Biochemist: The target is a DbpA domain containing protein from Tenebrionidae, possibly just one domain of it, and the binder is a nanobody.

Target sequence: MGVADTKRTKLYLRLPERIVEEQQIKELHPAIARVALPRQKSRRWCTVEVDSDEVKAVVKELKSVRVNGKRVFVKVLKKEAKEADLTSLREQQ

Starting nanobody: QVQLQESGGGLVQAGGSLRLSCAASGNISDFLIVGWYRQAPGKERELVASIWSSGSTNYADSVKGRFTISRDNAKNTVYLQMNSLKPEDTAVYYCAAAKTPDLSGGRIRPGDYDYWGQGTQVTVSS

In silico complex, binder last:
Amino acid sequence: MGVADTKRTKLYLRLPERIVEEQQIKELHPAIARVALPRQKSRRWCTVEVDSDEVKAVVKELKSVRVNGKRVFVKVLKKEAKEADLTSLREQQ
Amino acid sequence: QVQLQESGGGLVQAGGSLRLSCAASGNISDFLIVGWYRQAPGKERELVASIWSSGSTNYADSVKGRFTISRDNAKNTVYLQMNSLKPEDTAVYYCAAAKTPDLSGGRIRPGDYDYWGQGTQVTVSS
Repeated sequence: MGVADTKRTKLYLRLPERIVEEQQIKELHPAIARVALPRQKSRRWCTVEVDSDEVKAVVKELKSVRVNGKRVFVKVLKKEAKEADLTSLREQQ
Repeated sequence: QVQLQESGGGLVQAGGSLRLSCAASGNISDFLIVGWYRQAPGKERELVASIWSSGSTNYADSVKGRFTISRDNAKNTVYLQMNSLKPEDTAVYYCAAAKTPDLSGGRIRPGDYDYWGQGTQVTVSS
């Protein structure tokens, strides 16, 4: 931790079911930190942070998780495109 | 087809230790979750400990501080180190593994594991 610039990476997640609370997302993978939920109660997406050196493992392992028999959608977000990425991903969903 | 083979069970006096091994015929790193369960006569099979491919672990409250789950990918094996054993730890211990578990509601059901071992008996005498 200290002054080292350990980078965090944001991931966009979309589930095939409504997201009730942050704990539901944290249980999808132990490396997930800092869940950010939209305020809409009907939400099925969120963003999370993971340590950047864990991103490949987390993305790979989330592909193995099912929720209600269906896949979880995962996308790595780049800093400079965060808002545009979220808007575009919602429209694709 | 993957096979899971438990070993290391046996008879031990209370306060003693045992180390269980779960060897896989396939690549253990292909599984998202490997867990140890136990079943005493007349009781339901219960989770003892689990380890995720990330290395994160979970433990039943009754074994926290006494049992440690670990994984050795090079040996294709998951271990359960059992210390300070008590007579109530007496059970058949089963290894289970899942590649694509369903986490609806944030938990894995026994039916969501792809493979189960045959079990190894642990008997703790007073």

Where do they meet?

Structural biologist: The site spans two target helices, around Leu28 and Glu61, a strand from Val65 to Val67, and adjoining loops. The nanobody approaches with all three CDRs, and numbering is sequential along each chain. All structures and effects here are computed predictions, not measurements. Each candidate is built on the incumbent, the best design so far, and compared with it.

Biochemist: What does Trp52Ile in CDR2 do?

Structural biologist: The calculation strongly disfavors it. Trp52 rests against the target's Leu28, His29 and Pro30, and with isoleucine no reliable complex emerges. The smaller side chain probably cannot cover the same surface as the broad ring.

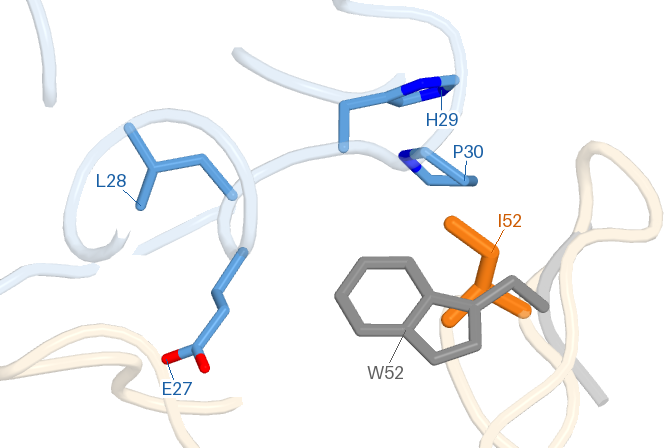
Trp52Ile near target Leu28, His29 and Pro30, with the old side chain gray, the new one orange and target residues blue. These views use one predicted model apiece and draw its polar contacts as dashes; only those that persist from model to model count as bonds in the text.

Biochemist: And Leu32Ala in CDR1?

Structural biologist: It is disfavored. Leu32 lies against the target's Glu61, and the alanine version has no dependable placement. A methyl group may be too short to keep that contact.

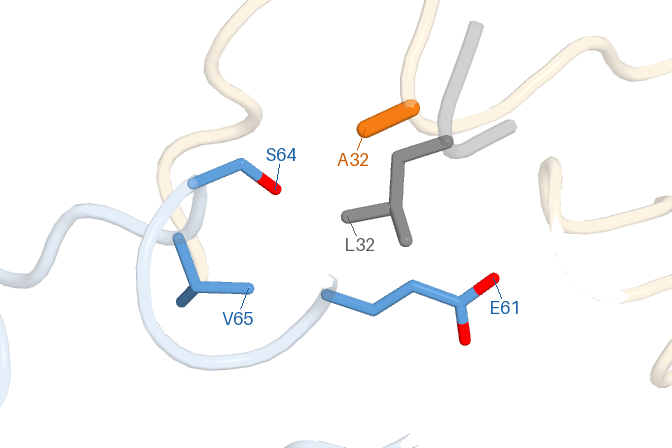
Leu32Ala beside target Glu61, Ser64 and Val65.

Biochemist: How about Ser54Thr in CDR2?

Structural biologist: That is disfavored too. The backbone of Ser54 hydrogen-bonds to the target's Glu61. The new arrangement is uncertain, but threonine's extra methyl may crowd that close approach.

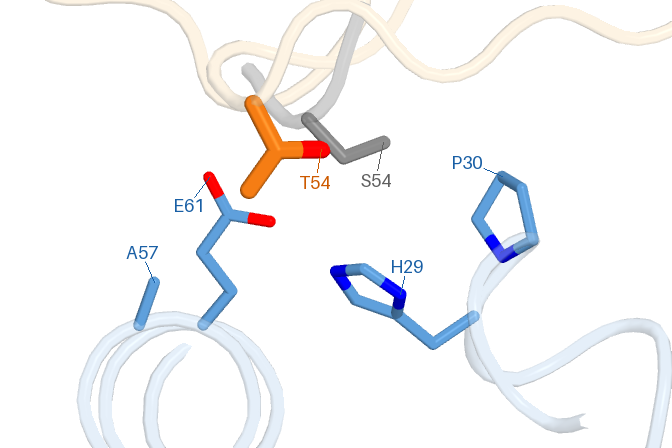
Ser54Thr near target Pro30, Ala57 and Glu61.

Biochemist: What about Ser54Glu?

Structural biologist: The calculation disfavors it heavily. No trustworthy pose results, though added bulk and a negative charge beside the target's Glu61 could both upset the backbone hydrogen bond.

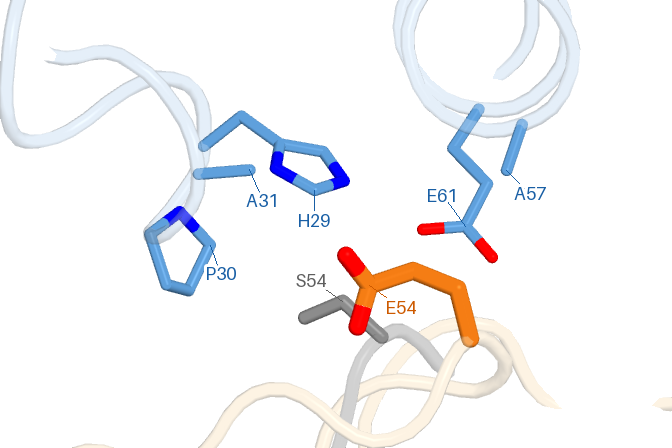
Ser54Glu near target His29, Pro30 and Glu61.

Biochemist: How do Lys99Gln and Gly106Lys fare together in CDR3?

Structural biologist: The pair is disfavored. Lys99 only grazes the target's Ser64, as Gly106 does Glu27, and the candidate cannot be placed with confidence. Such faint contacts do not explain the result.

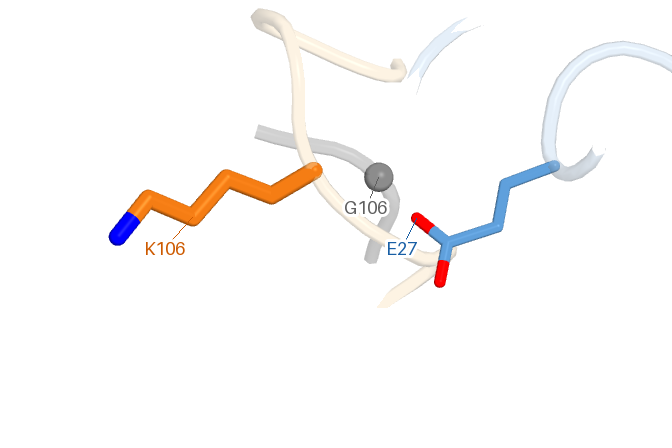
Gly106Lys beside target Glu27.

Biochemist: And Asp102Glu, also in CDR3?

Structural biologist: The calculation disfavors it. Asp102 lies along the target's Arg66, Val67 and Asn68, hydrogen-bonding to the backbone of Asn68 and Gly69. Glutamate leaves the pose unresolved, perhaps because it carries the same charge out of position.

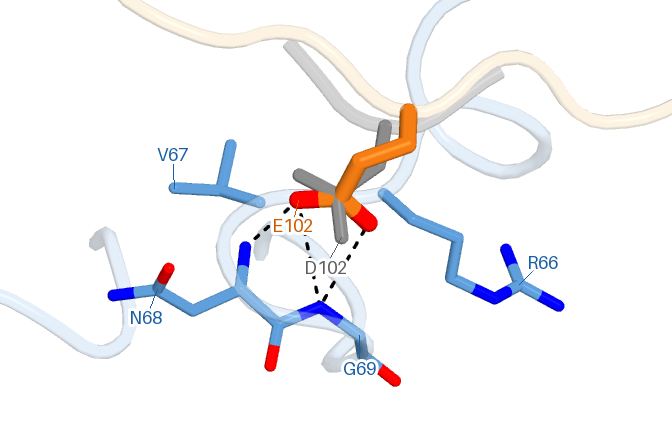
Asp102Glu beside target Arg66, Val67, Asn68 and Gly69.

Biochemist: What happens with Leu32Phe?

Structural biologist: It is strongly disfavored. Leucine's contact with the target's Glu61 gives way to an uncertain complex. A rigid ring may fit poorly against this helix.

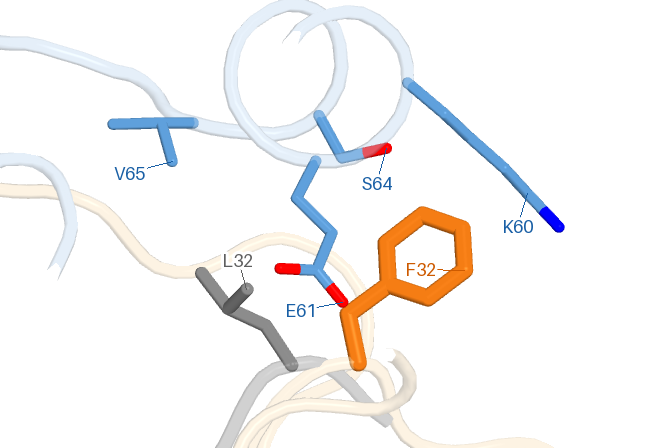
Leu32Phe near target Lys60, Glu61, Ser64 and Val65.

Biochemist: And Ser56Val in CDR2 with Lys99Asn?

Structural biologist: The calculation disfavors them by a wide margin. Ser56 leans on the target's Pro30 and Lys99 brushes Ser64, while the candidate has no settled pose. Both candidates that replace Lys99 are disfavored, but neither isolates it.

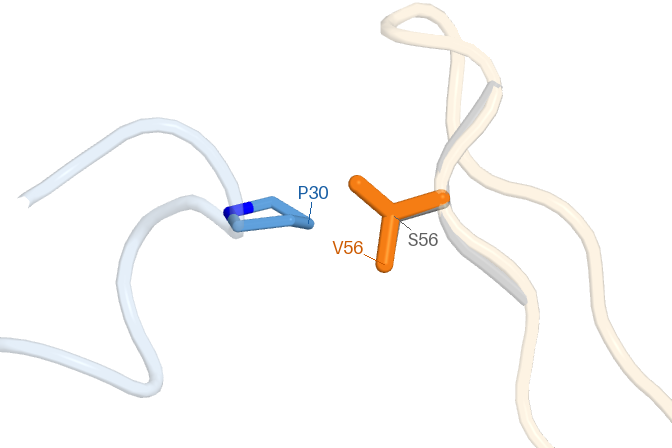
Ser56Val near target Pro30, with the variant laid onto the earlier design's pose.

Biochemist: What of Ser56Gly, Asp102Tyr and Leu103Phe together?

Structural biologist: The calculation is essentially indifferent, so the incumbent stays. Phe103 keeps leucine's contacts with the target's Leu28 and Val65 and its backbone pairing with Arg66. It also reaches Glu27 and Val67 and pairs with the backbone of Asn68. However, Tyr102 lies against the target's loop without aspartate's hydrogen bonds, Gly56 hardly reaches Pro30, and the binder's Thr100 leaves Ser64. Gains and losses may cancel.

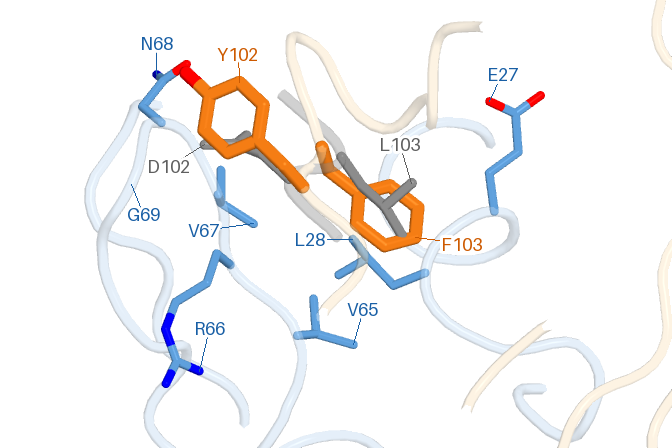
Leu103Phe and Asp102Tyr near target Glu27, Leu28 and Val65 through Gly69.

Biochemist: How about Ser54Val, Ser56Leu and Ser104Lys?

Structural biologist: That set is disfavored. The serines respectively hydrogen-bond to the target's Glu61, touch Pro30, and hydrogen-bond to Glu17 while touching Asn68. No dependable complex replaces that arrangement. Valine is branched like threonine and may crowd position 54, but the causes cannot be separated.

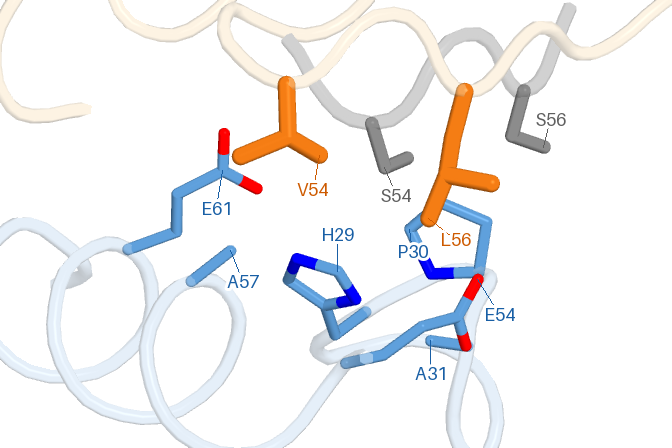
Ser54Val and Ser56Leu near target Pro30, Ala57 and Glu61.

Biochemist: What does Ser53Asn in CDR2 do?

Structural biologist: It is neither favored nor disfavored. Serine hydrogen-bonds to the target's Glu61, whereas asparagine only skims it, so that bond appears dispensable here. The incumbent keeps serine.

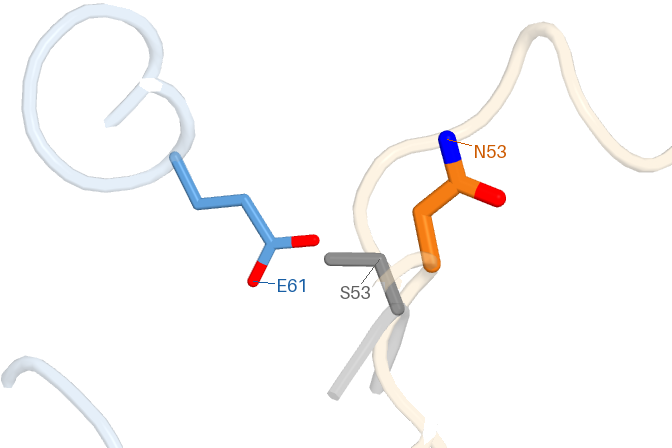
Ser53Asn beside target Glu61.

Biochemist: And Ser54Arg?

Structural biologist: The calculation disfavors it. Although its charge complements the target's Glu61, no convincing pose emerges. Every replacement tried here is larger than serine, suggesting that the backbone needs a small side chain to approach Glu61.

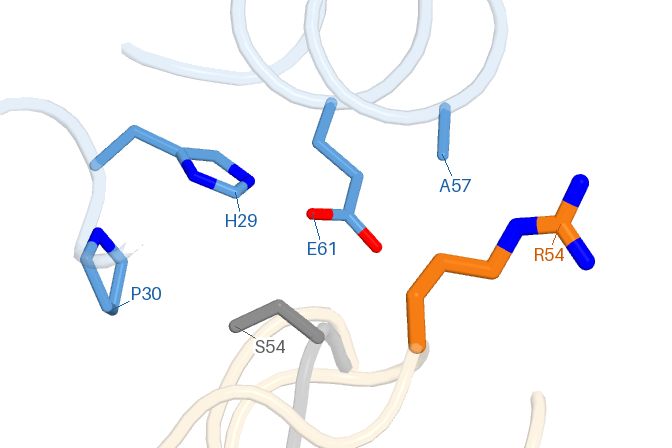
Ser54Arg near target Pro30, Ala57 and Glu61.

Biochemist: What about Asn58Ala in CDR2 with Pro101Leu in CDR3?

Structural biologist: The pair is strongly favored and becomes the incumbent. Pro101 pairs backbone to backbone with the target's Arg66, and Leu101 adds a similar hydrogen bond to Ser64. Leucine has the backbone NH that proline lacks, a plausible reason for the gain. Asn58 has no stable contact and Ala58 just brushes Pro30, but neither mutation is tested alone. Meanwhile, the binder's Leu103 reaches Glu27, and Asp102 leaves Val67.

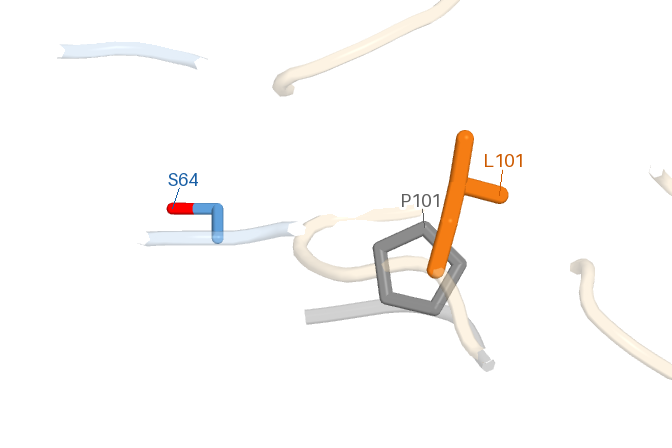
Pro101Leu beside target Ser64.

Biochemist: How does Ser104Ile fare on that background?

Structural biologist: The calculation favors it, and it is carried forward. In the preceding design Ser104 hydrogen-bonds to the target's Asn68, which isoleucine scarcely touches. However, the neighboring Leu103 gains a backbone-to-backbone bond with Asn68. The benefit may come from how the loop settles along the strand.

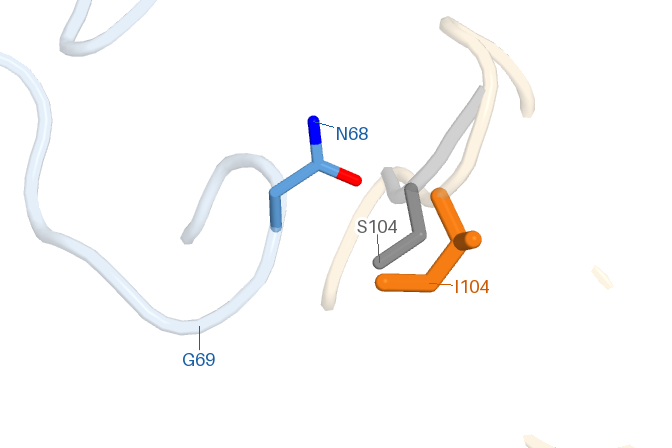
Ser104Ile near target Asn68 and Gly69.

Biochemist: And Thr100Ile, Asp102Asn and Asp112Ser, all in CDR3?

Structural biologist: They are favored, and all three enter the incumbent. Position 100 shifts its contact from the target's Ser64 to Arg66. Asn102 retains the hydrogen bonds to the backbone of Asn68 and Gly69 and still touches Arg66, though it lies less closely against Asn68. Position 112 makes no lasting contact either way. Elsewhere, the backbones of the binder's Gly105 and Ile108 now bond to Asn68 and Glu27 respectively, and Arg107 meets Glu27. Removing two negative charges may suit this acidic patch, but no single mutation can take the credit.

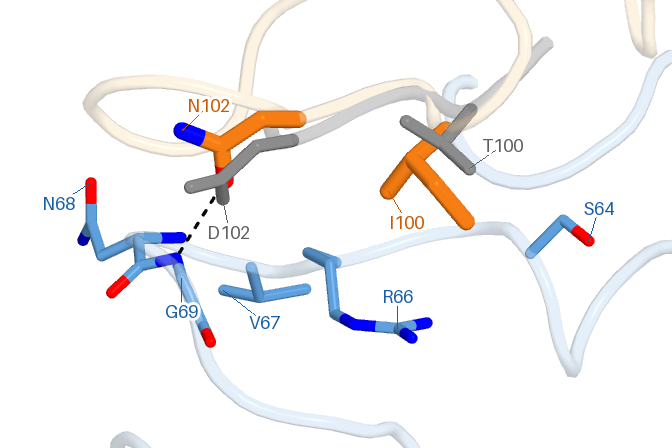
Asp102Asn and Thr100Ile near target Ser64 and Arg66 through Gly69.

Biochemist: What do Leu32Glu and Ile100Val do?

Structural biologist: The calculation sharply disfavors them. Leu32 now rests on the target's Glu61 and Ser64. Glutamate keeps the Ser64 contact and forms a salt bridge with Lys60, but brings a like charge close to Glu61. Val100 touches Arg66 as isoleucine does. The binder also loses backbone hydrogen bonds from Ser53 to Glu61 and from Ile108 to Glu27. Repulsion is a likely contributor, although valine's share is unknown.

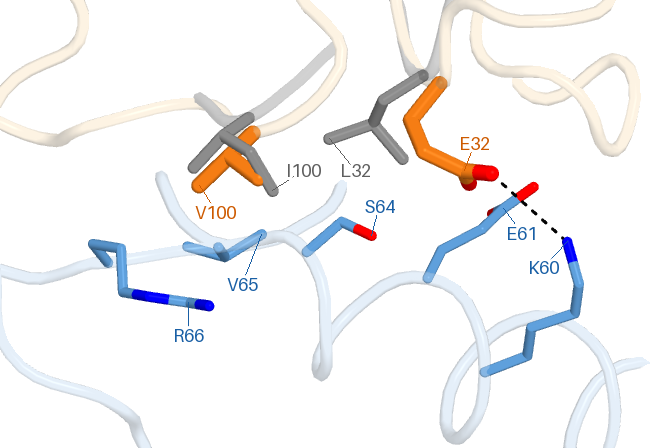
Leu32Glu and Ile100Val near target Lys60, Glu61, Ser64 and Arg66.

Biochemist: And Leu32Tyr?

Structural biologist: It is strongly disfavored. Tyrosine keeps leucine's contacts, adds the target's Val65 and hydrogen-bonds to the backbone of Glu61. Yet the binder's Trp52 loses Val65, and Ser53 loses its backbone bond to Glu61. The ring seems to displace its neighbors, consistent with the phenylalanine result.

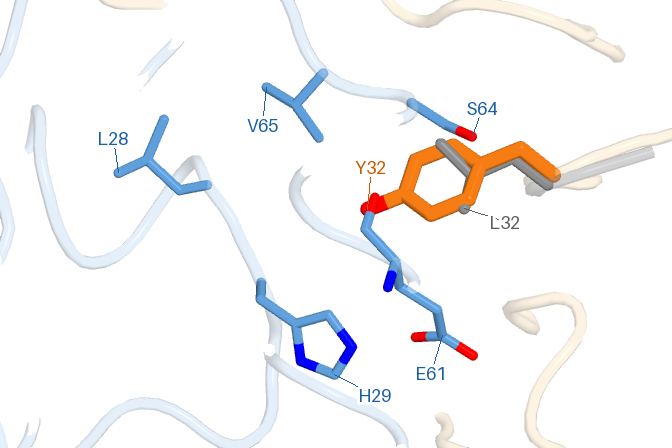
Leu32Tyr near target Leu28, Glu61, Ser64 and Val65.

Biochemist: Which design is best overall?

Structural biologist: The one carrying Asn58Ala, Thr100Ile, Pro101Leu, Asp102Asn, Ser104Ile and Asp112Ser. The calculation strongly favors it over the start and predicts its interface with confidence.

Final nanobody: QVQLQESGGGLVQAGGSLRLSCAASGNISDFLIVGWYRQAPGKERELVASIWSSGSTAYADSVKGRFTISRDNAKNTVYLQMNSLKPEDTAVYYCAAAKILNLIGGRIRPGSYDYWGQGTQVTVSS

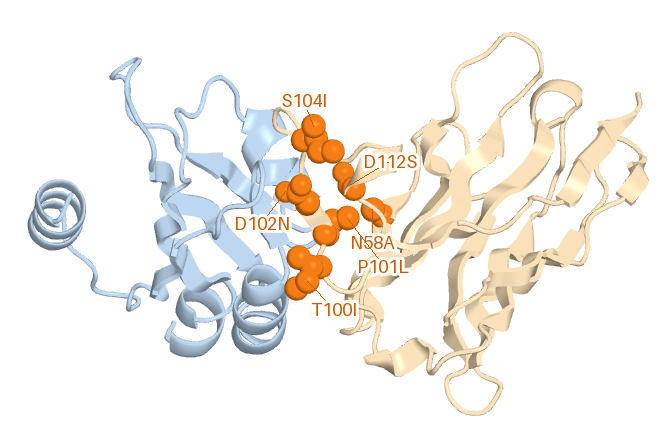
The whole final complex, with the target pale blue, the binder pale orange and side chains that differ from the start as orange spheres.

Biochemist: So what does this target want from a binder?

Structural biologist: The predictions favor a CDR3 that pairs its backbone with the target's strand and its flanks, binder position 101 with Ser64 and Arg66, and 103 with Arg66 and Asn68. The favored loop has leucine rather than proline at 101, a hydrophobic residue at 103, and isoleucines at 100 and 104. A short polar side chain at 102 bonds to the backbone of Asn68 and Gly69, while the binder's Arg107 forms a salt bridge with Glu21 and touches Glu27.

Around the target's Glu61, they favor a mid-sized aliphatic residue at binder position 32, tryptophan's broad ring at 52 against His29, Pro30 and Val65, and a small serine at 54 for hydrogen bonding. Position 53 tolerates asparagine as well as serine.

They argue against alanine or aromatic rings at 32, replacing the ring at 52 with isoleucine, enlarging 54, glutamate at 102, and negative charge beside Glu61. A new contact is not expected to help if it costs the surrounding backbone hydrogen bonds.